Shaping a nanobody against a DUF4142 domain-containing protein

The surface we are looking at belongs to a DUF4142 domain-containing protein from Skermanella. It is a patch of helices and an adjoining loop, with glutamates and an aspartate set among hydrophobic and small polar side chains, and our binder, a nanobody, lies across it. Every structure here is modelled, and every binding outcome is predicted from those models rather than measured.

Here is the target: MRKVRLATAGFALVVLAGCSSPFGMANLAKESSSLSAADRSFISQAAYGSLAEVELGELAQTQASSQQVREFGGRMVTEHTQMNKDLVALASNKGITPPSSPDPGRQEIGDMLEQLSGAEFDRQYVPQQLADHEATLGLFQIQSNRGQDVELRQFAQRYTPVIQRHVEMLRRMSTQAISSN

And here is the starting nanobody: QVQLQESGGGLVQAGGSLRLSCAASGNTFSIHYSGWYRQAPGKERELVASISRSGIIYYADSVKGRFTISRDNAKNTVYLQMNSLKPEDTAVYYCAAATRPLSFRRQRSEKSYDYWGQGTQVTVSS

Here is the predicted structure of the unmutated complex.
Amino acid sequence: MRKVRLATAGFALVVLAGCSSPFGMANLAKESSSLSAADRSFISQAAYGSLAEVELGELAQTQASSQQVREFGGRMVTEHTQMNKDLVALASNKGITPPSSPDPGRQEIGDMLEQLSGAEFDRQYVPQQLADHEATLGLFQIQSNRGQDVELRQFAQRYTPVIQRHVEMLRRMSTQAISSN
Amino acid sequence: QVQLQESGGGLVQAGGSLRLSCAASGNTFSIHYSGWYRQAPGKERELVASISRSGIIYYADSVKGRFTISRDNAKNTVYLQMNSLKPEDTAVYYCAAATRPLSFRRQRSEKSYDYWGQGTQVTVSS
Repeated sequence: MRKVRLATAGFALVVLAGCSSPFGMANLAKESSSLSAADRSFISQAAYGSLAEVELGELAQTQASSQQVREFGGRMVTEHTQMNKDLVALASNKGITPPSSPDPGRQEIGDMLEQLSGAEFDRQYVPQQLADHEATLGLFQIQSNRGQDVELRQFAQRYTPVIQRHVEMLRRMSTQAISSN
Repeated sequence: QVQLQESGGGLVQAGGSLRLSCAASGNTFSIHYSGWYRQAPGKERELVASISRSGIIYYADSVKGRFTISRDNAKNTVYLQMNSLKPEDTAVYYCAAATRPLSFRRQRSEKSYDYWGQGTQVTVSS
């Protein structure tokens, strides 16, 4: 039998489930603890990626040779800052504190790129960005289709087109970088 | 050249609050990162909080949830709101600025910051 009784009242309904249950209390208790391990992993992985994209985009605005790469960097700062802000708000409402720094692997990439400038920066930044955004697109597509938490699914669905556009821009830059060199 | 001047330090009882200010002057458009460092007696200087030009904020684990960094661009001023102060927060607090973008790790290195204020004392009594 499907439990379709939903009441979103917080602590008071949980208390009622502890003593004697109106038909809605069991559903609320399950809802308050319903984040899957995959949902929690999505929050962490999305936060790691967006924090890194802002850091690397700031470097690109200053250190890239190509105007197109500098403009892409600016777009990464703007759009990943907004995406991270939305993710943090959503995660916080669910009692989850997402990472506030990139993962160690992305930190190593940041350290490497900081030391580069000009064509050498572009040569390392563009392929790294393409590979990372393709992986991120896959992560968001999986969450969009298979995520258990409705709000995290909707978040992934909202931002999948944004990440797809980034991949398309990066593919064009990869082609142009080969032909302009 | 950038010049930084801290204010707002003082003596406060544990559990109290202070707001530090760091006023910047000179070529303030060149600032990419602003940070608050602190140095307690006998300890190394440590990053407390930082804010990037794009608004990305870092907090040390010891101050998360208690301290808030913010910026007022019209006044060229960075603030550190310090709530729920503890005796362990007693230190000289320094404002610092970097005029280039930095990797995440380099934001935490004091060598990356080219400009420093004179410091302001914060003392938290039991």

Residues are numbered sequentially along each chain, not by an antibody scheme. At the start, the binder's Y33 in CDR1 and S54 in CDR2 hydrogen-bond to target E58, and its I56 rests on target V54. CDR3 reaches from target E55 across to D111 and E114. We compare each variant with the best design so far, which I call the reference.

We begin with L102V, in CDR3. Predicted engagement of the target intensifies. The leucine only grazes target E55, L59 and E114, whereas the shorter valine settles against E114. Binder I56 gains contact with target E55 and S101, and binder I57 forms a backbone-to-backbone hydrogen bond with target S100. In exchange, binder Y33 loses its bond to target E58, and binder P101 leaves target L59. Perhaps the smaller side chain lets the loops seat differently. This variant becomes the reference.

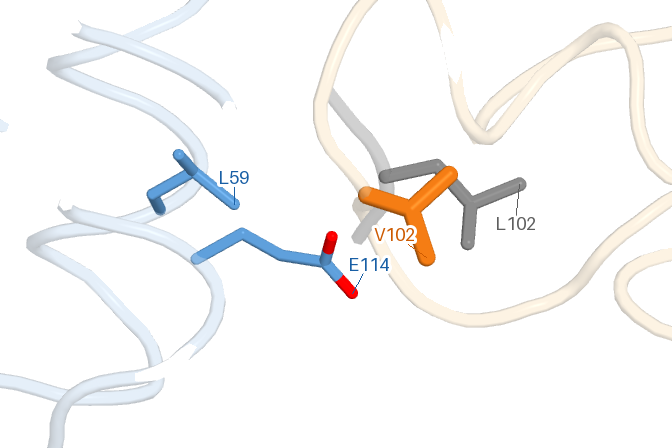
L102V near target L59 and E114, with the old side chain in gray, the new one in orange and the target's residues in blue. Only one of the repeated predictions is pictured each time, with dashes for its possible hydrogen bonds; a bond that most other predictions lack is treated as absent in the text.

Now set S54A, in CDR2, against the reference: predicted binding is a tie. The serine touches target V54 and hydrogen-bonds to E58, while alanine, lacking the hydroxyl, merely brushes target V54 and T81. That hydrogen bond appears dispensable, possibly because water serves the glutamate about as well. The reference keeps its serine.

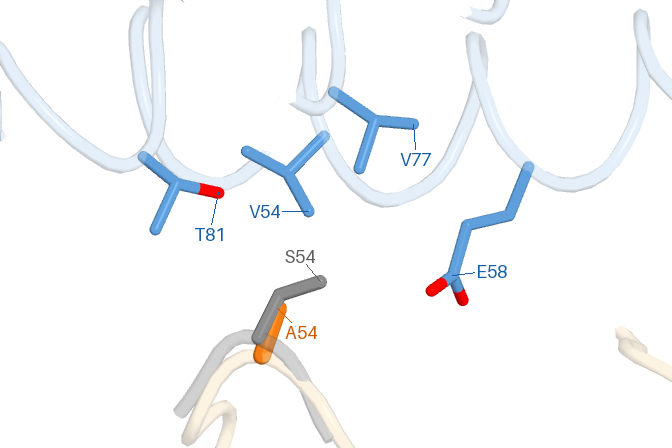
S54A with target V54, E58, V77 and T81.

As for I56L/R106F, the binder is predicted to end up binding worse. In CDR2, leucine keeps the isoleucine's contacts with target L51 and E55 but trades S101 for V54 and P102. In CDR3, phenylalanine still lies against target E114 but cannot form the arginine's salt bridge. Either mutation could be responsible, and neither is kept.

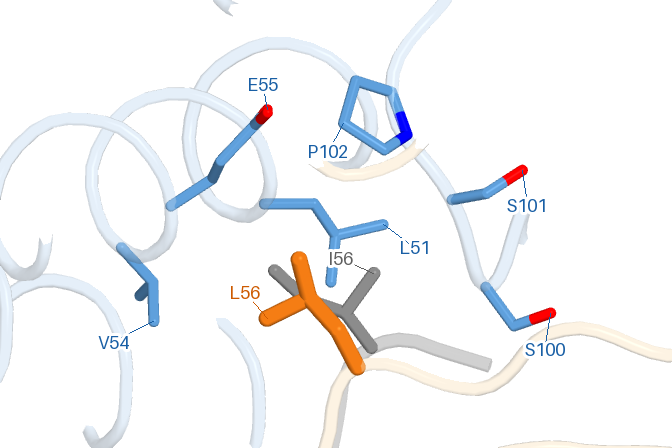
I56L among target L51, V54, E55, S100, S101 and P102.

Modelled binding with I56V/P101S holds. Valine touches target V54 in place of L51, E55 and S101. In CDR3, the proline rests on target E58 and T62, while serine only skims that helix. Binder R105 gains a hydrogen bond to the backbone of target P104, which may offset the lost packing. The reference stays as it is.

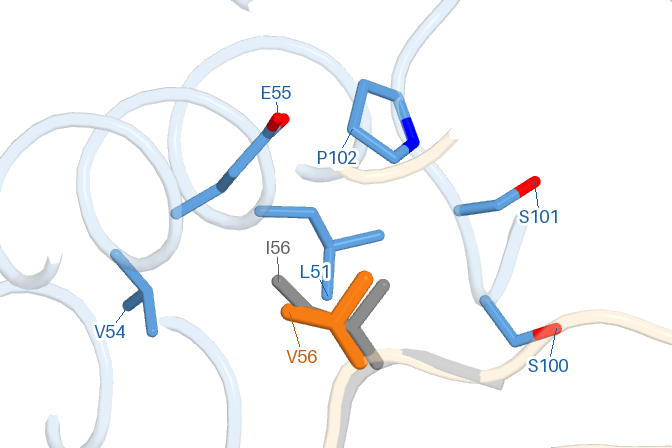
I56V among target L51, V54, E55, S100, S101 and P102.

Checked in silico, H32Y/Q107S looks like an upgrade. In CDR1, the histidine has no lasting contact, and the larger tyrosine just reaches target E58 and T62. The binder's position 107, in CDR3, makes no steady contact with either side chain, and binder V102 loses its packing against target E114. These contacts do not really explain the gain, and we cannot assign it to one mutation. Both are carried forward.

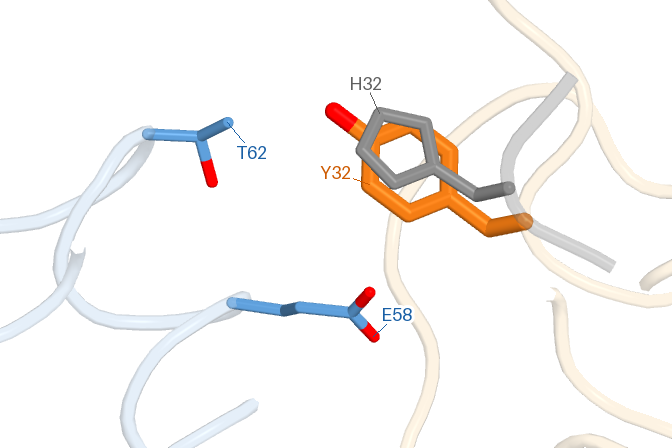
H32Y beside target E58 and T62.

With A98L/R106S, both in CDR3, computed engagement of the target grows stronger. Neither alanine nor leucine at 98 holds on to the target. At 106, the long arginine and its salt bridge to target E114 give way to a short serine that hydrogen-bonds to the same glutamate. So that salt bridge is not essential. Serine may cost less flexibility to hold in place, or leucine may support the loop from within, but the pair does not tell us which. Both join the reference.

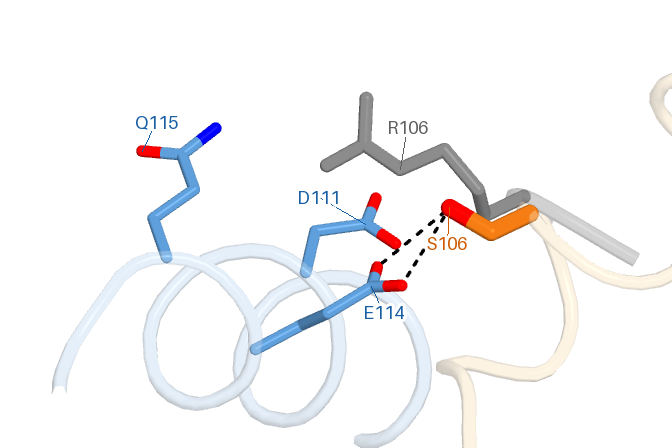
R106S with target D111, E114 and Q115.

Set F104I/S106H against the reference, and the predicted advantage goes to the reference by a wide margin. Binder F104, in CDR3, lays its ring against target S101, P102 and Q107. Isoleucine keeps the backbone hydrogen bond to target E55 and touches E55 and P102, but gives up S101 and Q107. Histidine at 106 keeps the bond to target E114 and adds packing there.

Farther away, the binder's Y32 and R53 lose their hold on target E58, and its S54 leaves target V54. New contacts from binder S103 to target D111, and from binder R108 to target S100 and S101, evidently do not compensate. The disturbance seems to spread across all three loops, and we keep neither mutation.

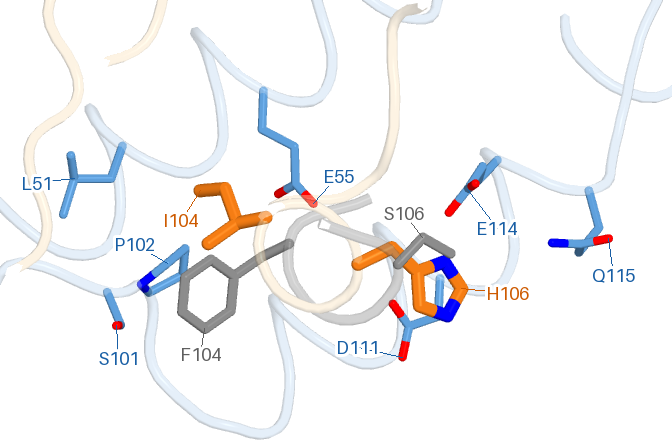
F104I/S106H with target L51, E55, S101, P102, D111, E114 and Q115.

As for Y32T/F104K, the binder is expected to bind far worse. In the reference, the tyrosine leans on target E58 and the phenylalanine on target S101, P102 and Q107. With both rings gone, the model cannot place the nanobody reliably, so there are no new contacts to read. Lost aromatic packing is a plausible cause, and the reference stands.

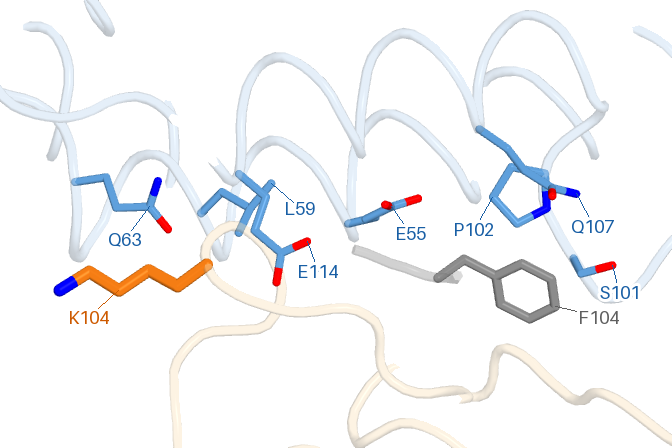
F104K laid onto the reference pose, with target E55, L59, Q63, S101, P102, Q107 and E114.

Predicted binding with Y32K/F104K worsens sharply. Again no dependable arrangement of the complex emerges. You might expect two lysines to suit an acidic surface, but a flexible, charged chain is a poor copy of a flat ring. F104K is common to this variant and the previous one, which makes it a suspect, although both also remove binder Y32. We set this pair aside.

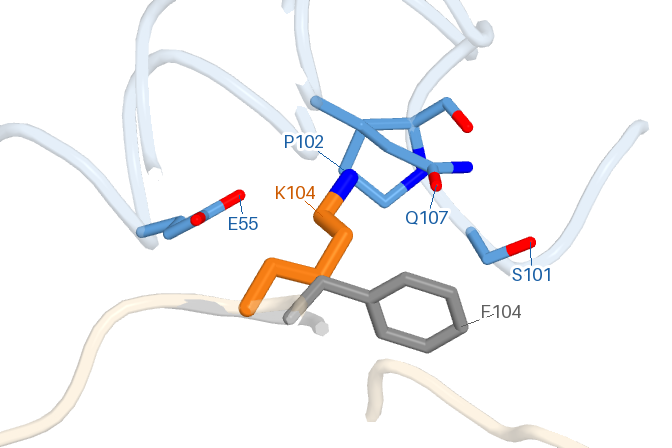
F104K laid onto the reference pose, with target E55, S101, P102 and Q107.

Checked computationally, F104I on its own looks like a downgrade. The backbone bond to target E55 survives, but the side chain again covers E55 and P102 instead of S101, P102 and Q107. Binder R53 loses its salt bridge to target E58, and binder I56 slips off target E55 and S101, while binder R108 gains a hydrogen bond to target S101. This time the loss belongs to position 104, suggesting that hydrophobicity without the ring's shape is not enough. The steeper drop with F104I/S106H implies that histidine adds a cost in that pairing. Phenylalanine stays.

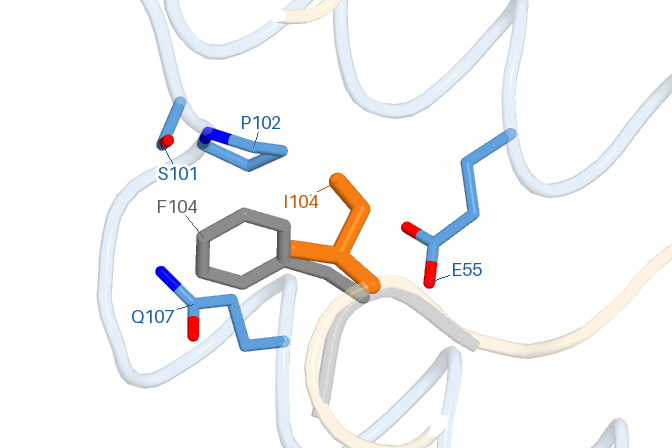
F104I with target E55, S101, P102 and Q107.

Engagement of the target by the Y32R/I57N variant is predicted to wane. Arginine replaces the tyrosine's packing against target E58 with a salt bridge. In CDR2, asparagine preserves the backbone bond to target S100 and also presses against that residue. On paper both look attractive, and the visible cost elsewhere is that binder P101 loses contact with target E58. The contacts leave the result largely unexplained, and neither mutation is kept.

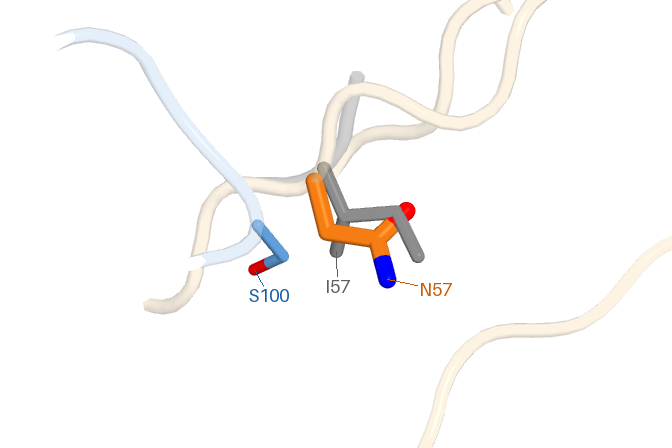
I57N beside target S100.

Between I57T/R100E and the reference, predicted binding heavily favors the reference. The variant finds no convincing position on the target. Binder I57 bonds to target S100 through its backbone, which threonine could in principle do too. Binder R100, in CDR3, pairs with target E114 in the starting design but has no stable partner in the reference. Reversing its charge near an acidic surface could still cause repulsion, though we cannot separate that from the effect of threonine. Both are dropped.

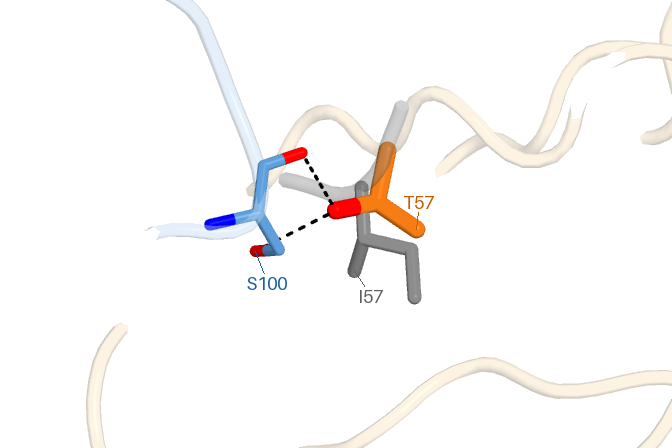
I57T beside target S100.

As for S103V/R105E, in CDR3, the modelled binder ends up binding worse. Valine adds packing against target E55 and L59 and keeps the backbone bond to E114, but lacks the hydroxyl that bonds to target D111 and E114. At 105, the arginine's salt bridge to target D111 and its hold on target Q107 disappear. Glutamate makes a backbone bond to D111 but puts two negative charges side by side.

Elsewhere, the binder's Y33 and S54 now bond to target E55 and its I56 reaches target P102, while its S54 and P101 release target E58 and its F104 loses the backbone bond to target E55. A poorer polar match around target D111 is a likely cause, with neither mutation isolated. The reference is unchanged.

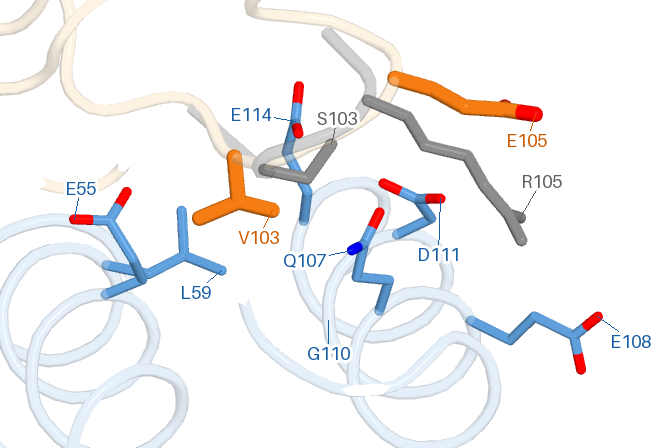
S103V/R105E with target E55, L59, Q107, E108, G110, D111 and E114.

Computed binding with S34T/D114N holds steady. The binder's S34, in CDR1, and its D114, in CDR3, have no persistent contact with the target, and neither do their replacements. That fits two modest changes outside the contact surface. Neither is adopted.

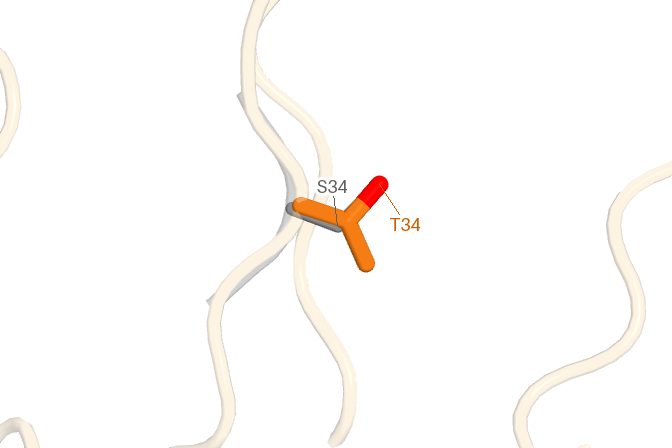
S34T, with no target residue close enough to be drawn.

Checked in silico, S54R looks like a wash. Arginine keeps the contact with target V54, extends to V77 and turns the serine's hydrogen bond with target E58 into a salt bridge, while binder I56 loses touch with target L51. Alanine, serine and arginine all fare alike at this position, so it appears tolerant. We stay with serine.

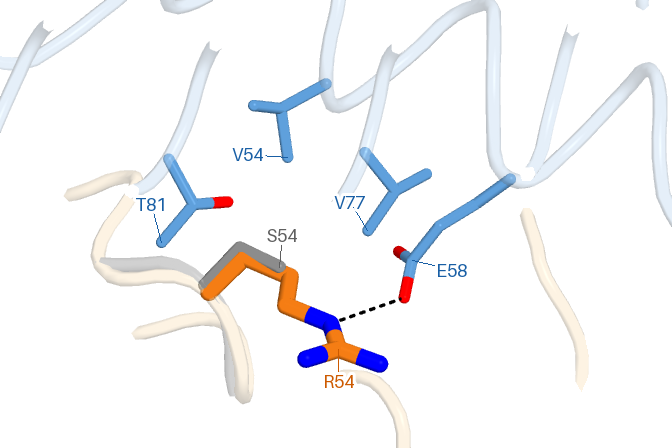
S54R with target V54, E58, V77 and T81.

With S54R/R108E, predicted engagement falls away steeply. The model offers no trustworthy complex in which to inspect the new side chains. Since S54R alone is neutral, the evidence points to R108E in CDR3, at least in this combination. Binder R108 only grazes target Q107, so I would suspect longer-range repulsion from the acidic surface, or a change in loop shape. The pair is discarded.

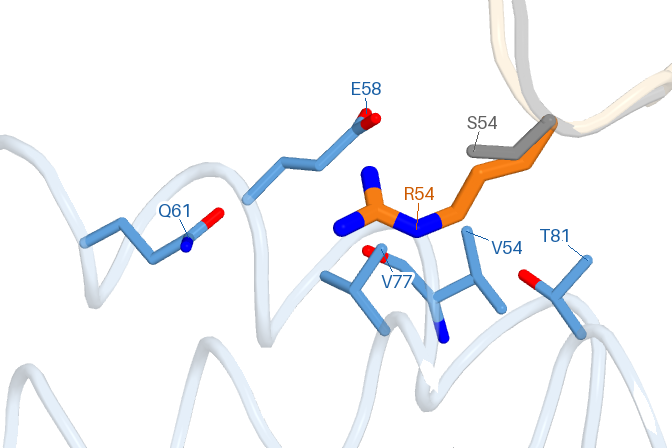
S54R laid onto the reference pose, with target V54, E58, Q61, V77 and T81.

Compare I56E/S106A with the reference, and the reference has a large predicted advantage. Isoleucine at 56 lies against target L51, E55 and S101. Glutamate touches target L51 and P102 but brings its charge close to E55. Alanine at 106 loses the hydrogen bond to target E114. The binder's R53 and S54 also lose their bonds to target E58, and its P101 leaves target L59. Repulsion and the missing hydroxyl may both contribute, and neither mutation is kept.

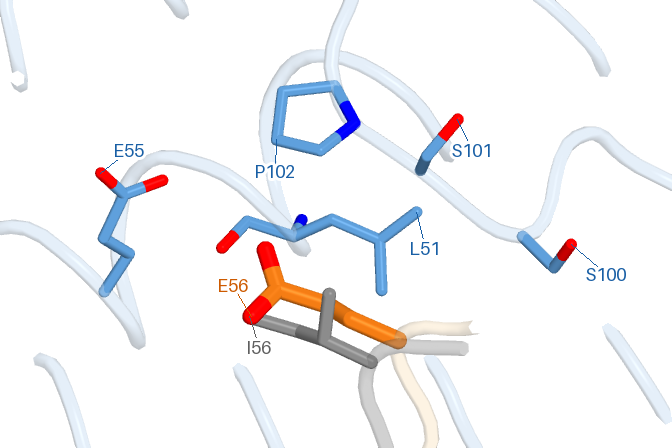
I56E with target L51, E55, S100, S101 and P102.

As for I56E alone, the binder is predicted to bind worse. The glutamate again touches target L51 and P102 and sits near E55, and binder S54 again loses its bond to target E58. Like charges facing each other are the probable reason. The drop is smaller than with I56E/S106A, which suggests that the serine at 106 is useful, at least in that setting. Isoleucine stays.

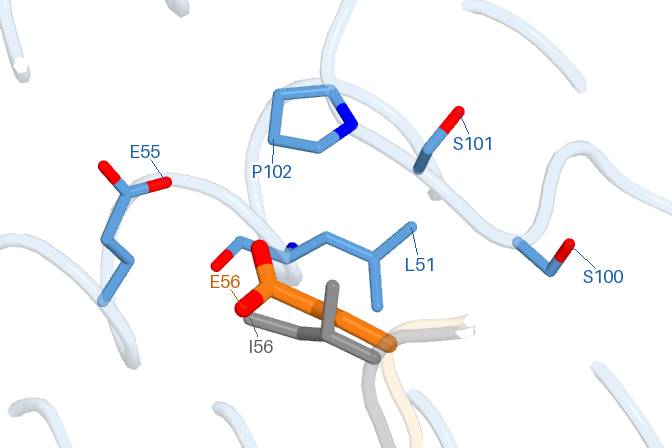
I56E alone, with target L51, E55, S100, S101 and P102.

That leaves H32Y/A98L/L102V/R106S/Q107S as the best design overall. It is predicted to bind far better than the starting nanobody, and its interface is modelled with confidence.

Here is its sequence: QVQLQESGGGLVQAGGSLRLSCAASGNTFSIYYSGWYRQAPGKERELVASISRSGIIYYADSVKGRFTISRDNAKNTVYLQMNSLKPEDTAVYYCAALTRPVSFRSSRSEKSYDYWGQGTQVTVSS

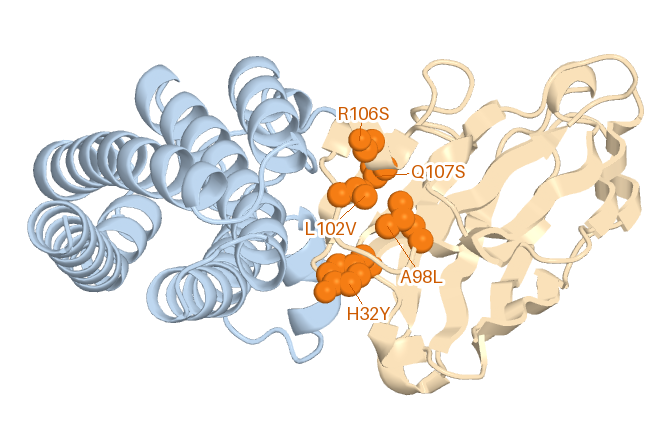
The whole final complex, with the target in pale blue, the binder in pale orange and the side chains that differ from the start as orange spheres.

So what does this target want from a binder? In CDR3, the predictions favor an aromatic ring at 104, lying across target S101, P102 and Q107. Around it they favor partners for target D111 and E114: small hydroxyl side chains at binder positions 103 and 106, and arginine at 105, although those three were changed only in pairs. Valine is preferred to leucine at binder position 102.

In CDR2, the predictions favor a hydrophobic side chain such as isoleucine at 56, against target L51, E55 and S101, with the backbone of 57 bonded to target S100. The binder's Y32, R53, S54 and P101 gather around target E58, though 54 accepts alanine or arginine, and 101 accepts serine alongside I56V. The binder's Y32, L98 and S107 belong to favorable pairs, with their separate contributions unknown.

What the predictions disfavor is replacing the ring at 104 or adding negative charge to the binding loops. Every variant with a new glutamate, at binder position 56, 100, 105 or 108, is predicted to bind worse, even where the original residue hardly meets the target. Adding positive charge brings no predicted gain in the variants that try it, so the models favor keeping the packing intact and keeping new acids away from this acidic surface.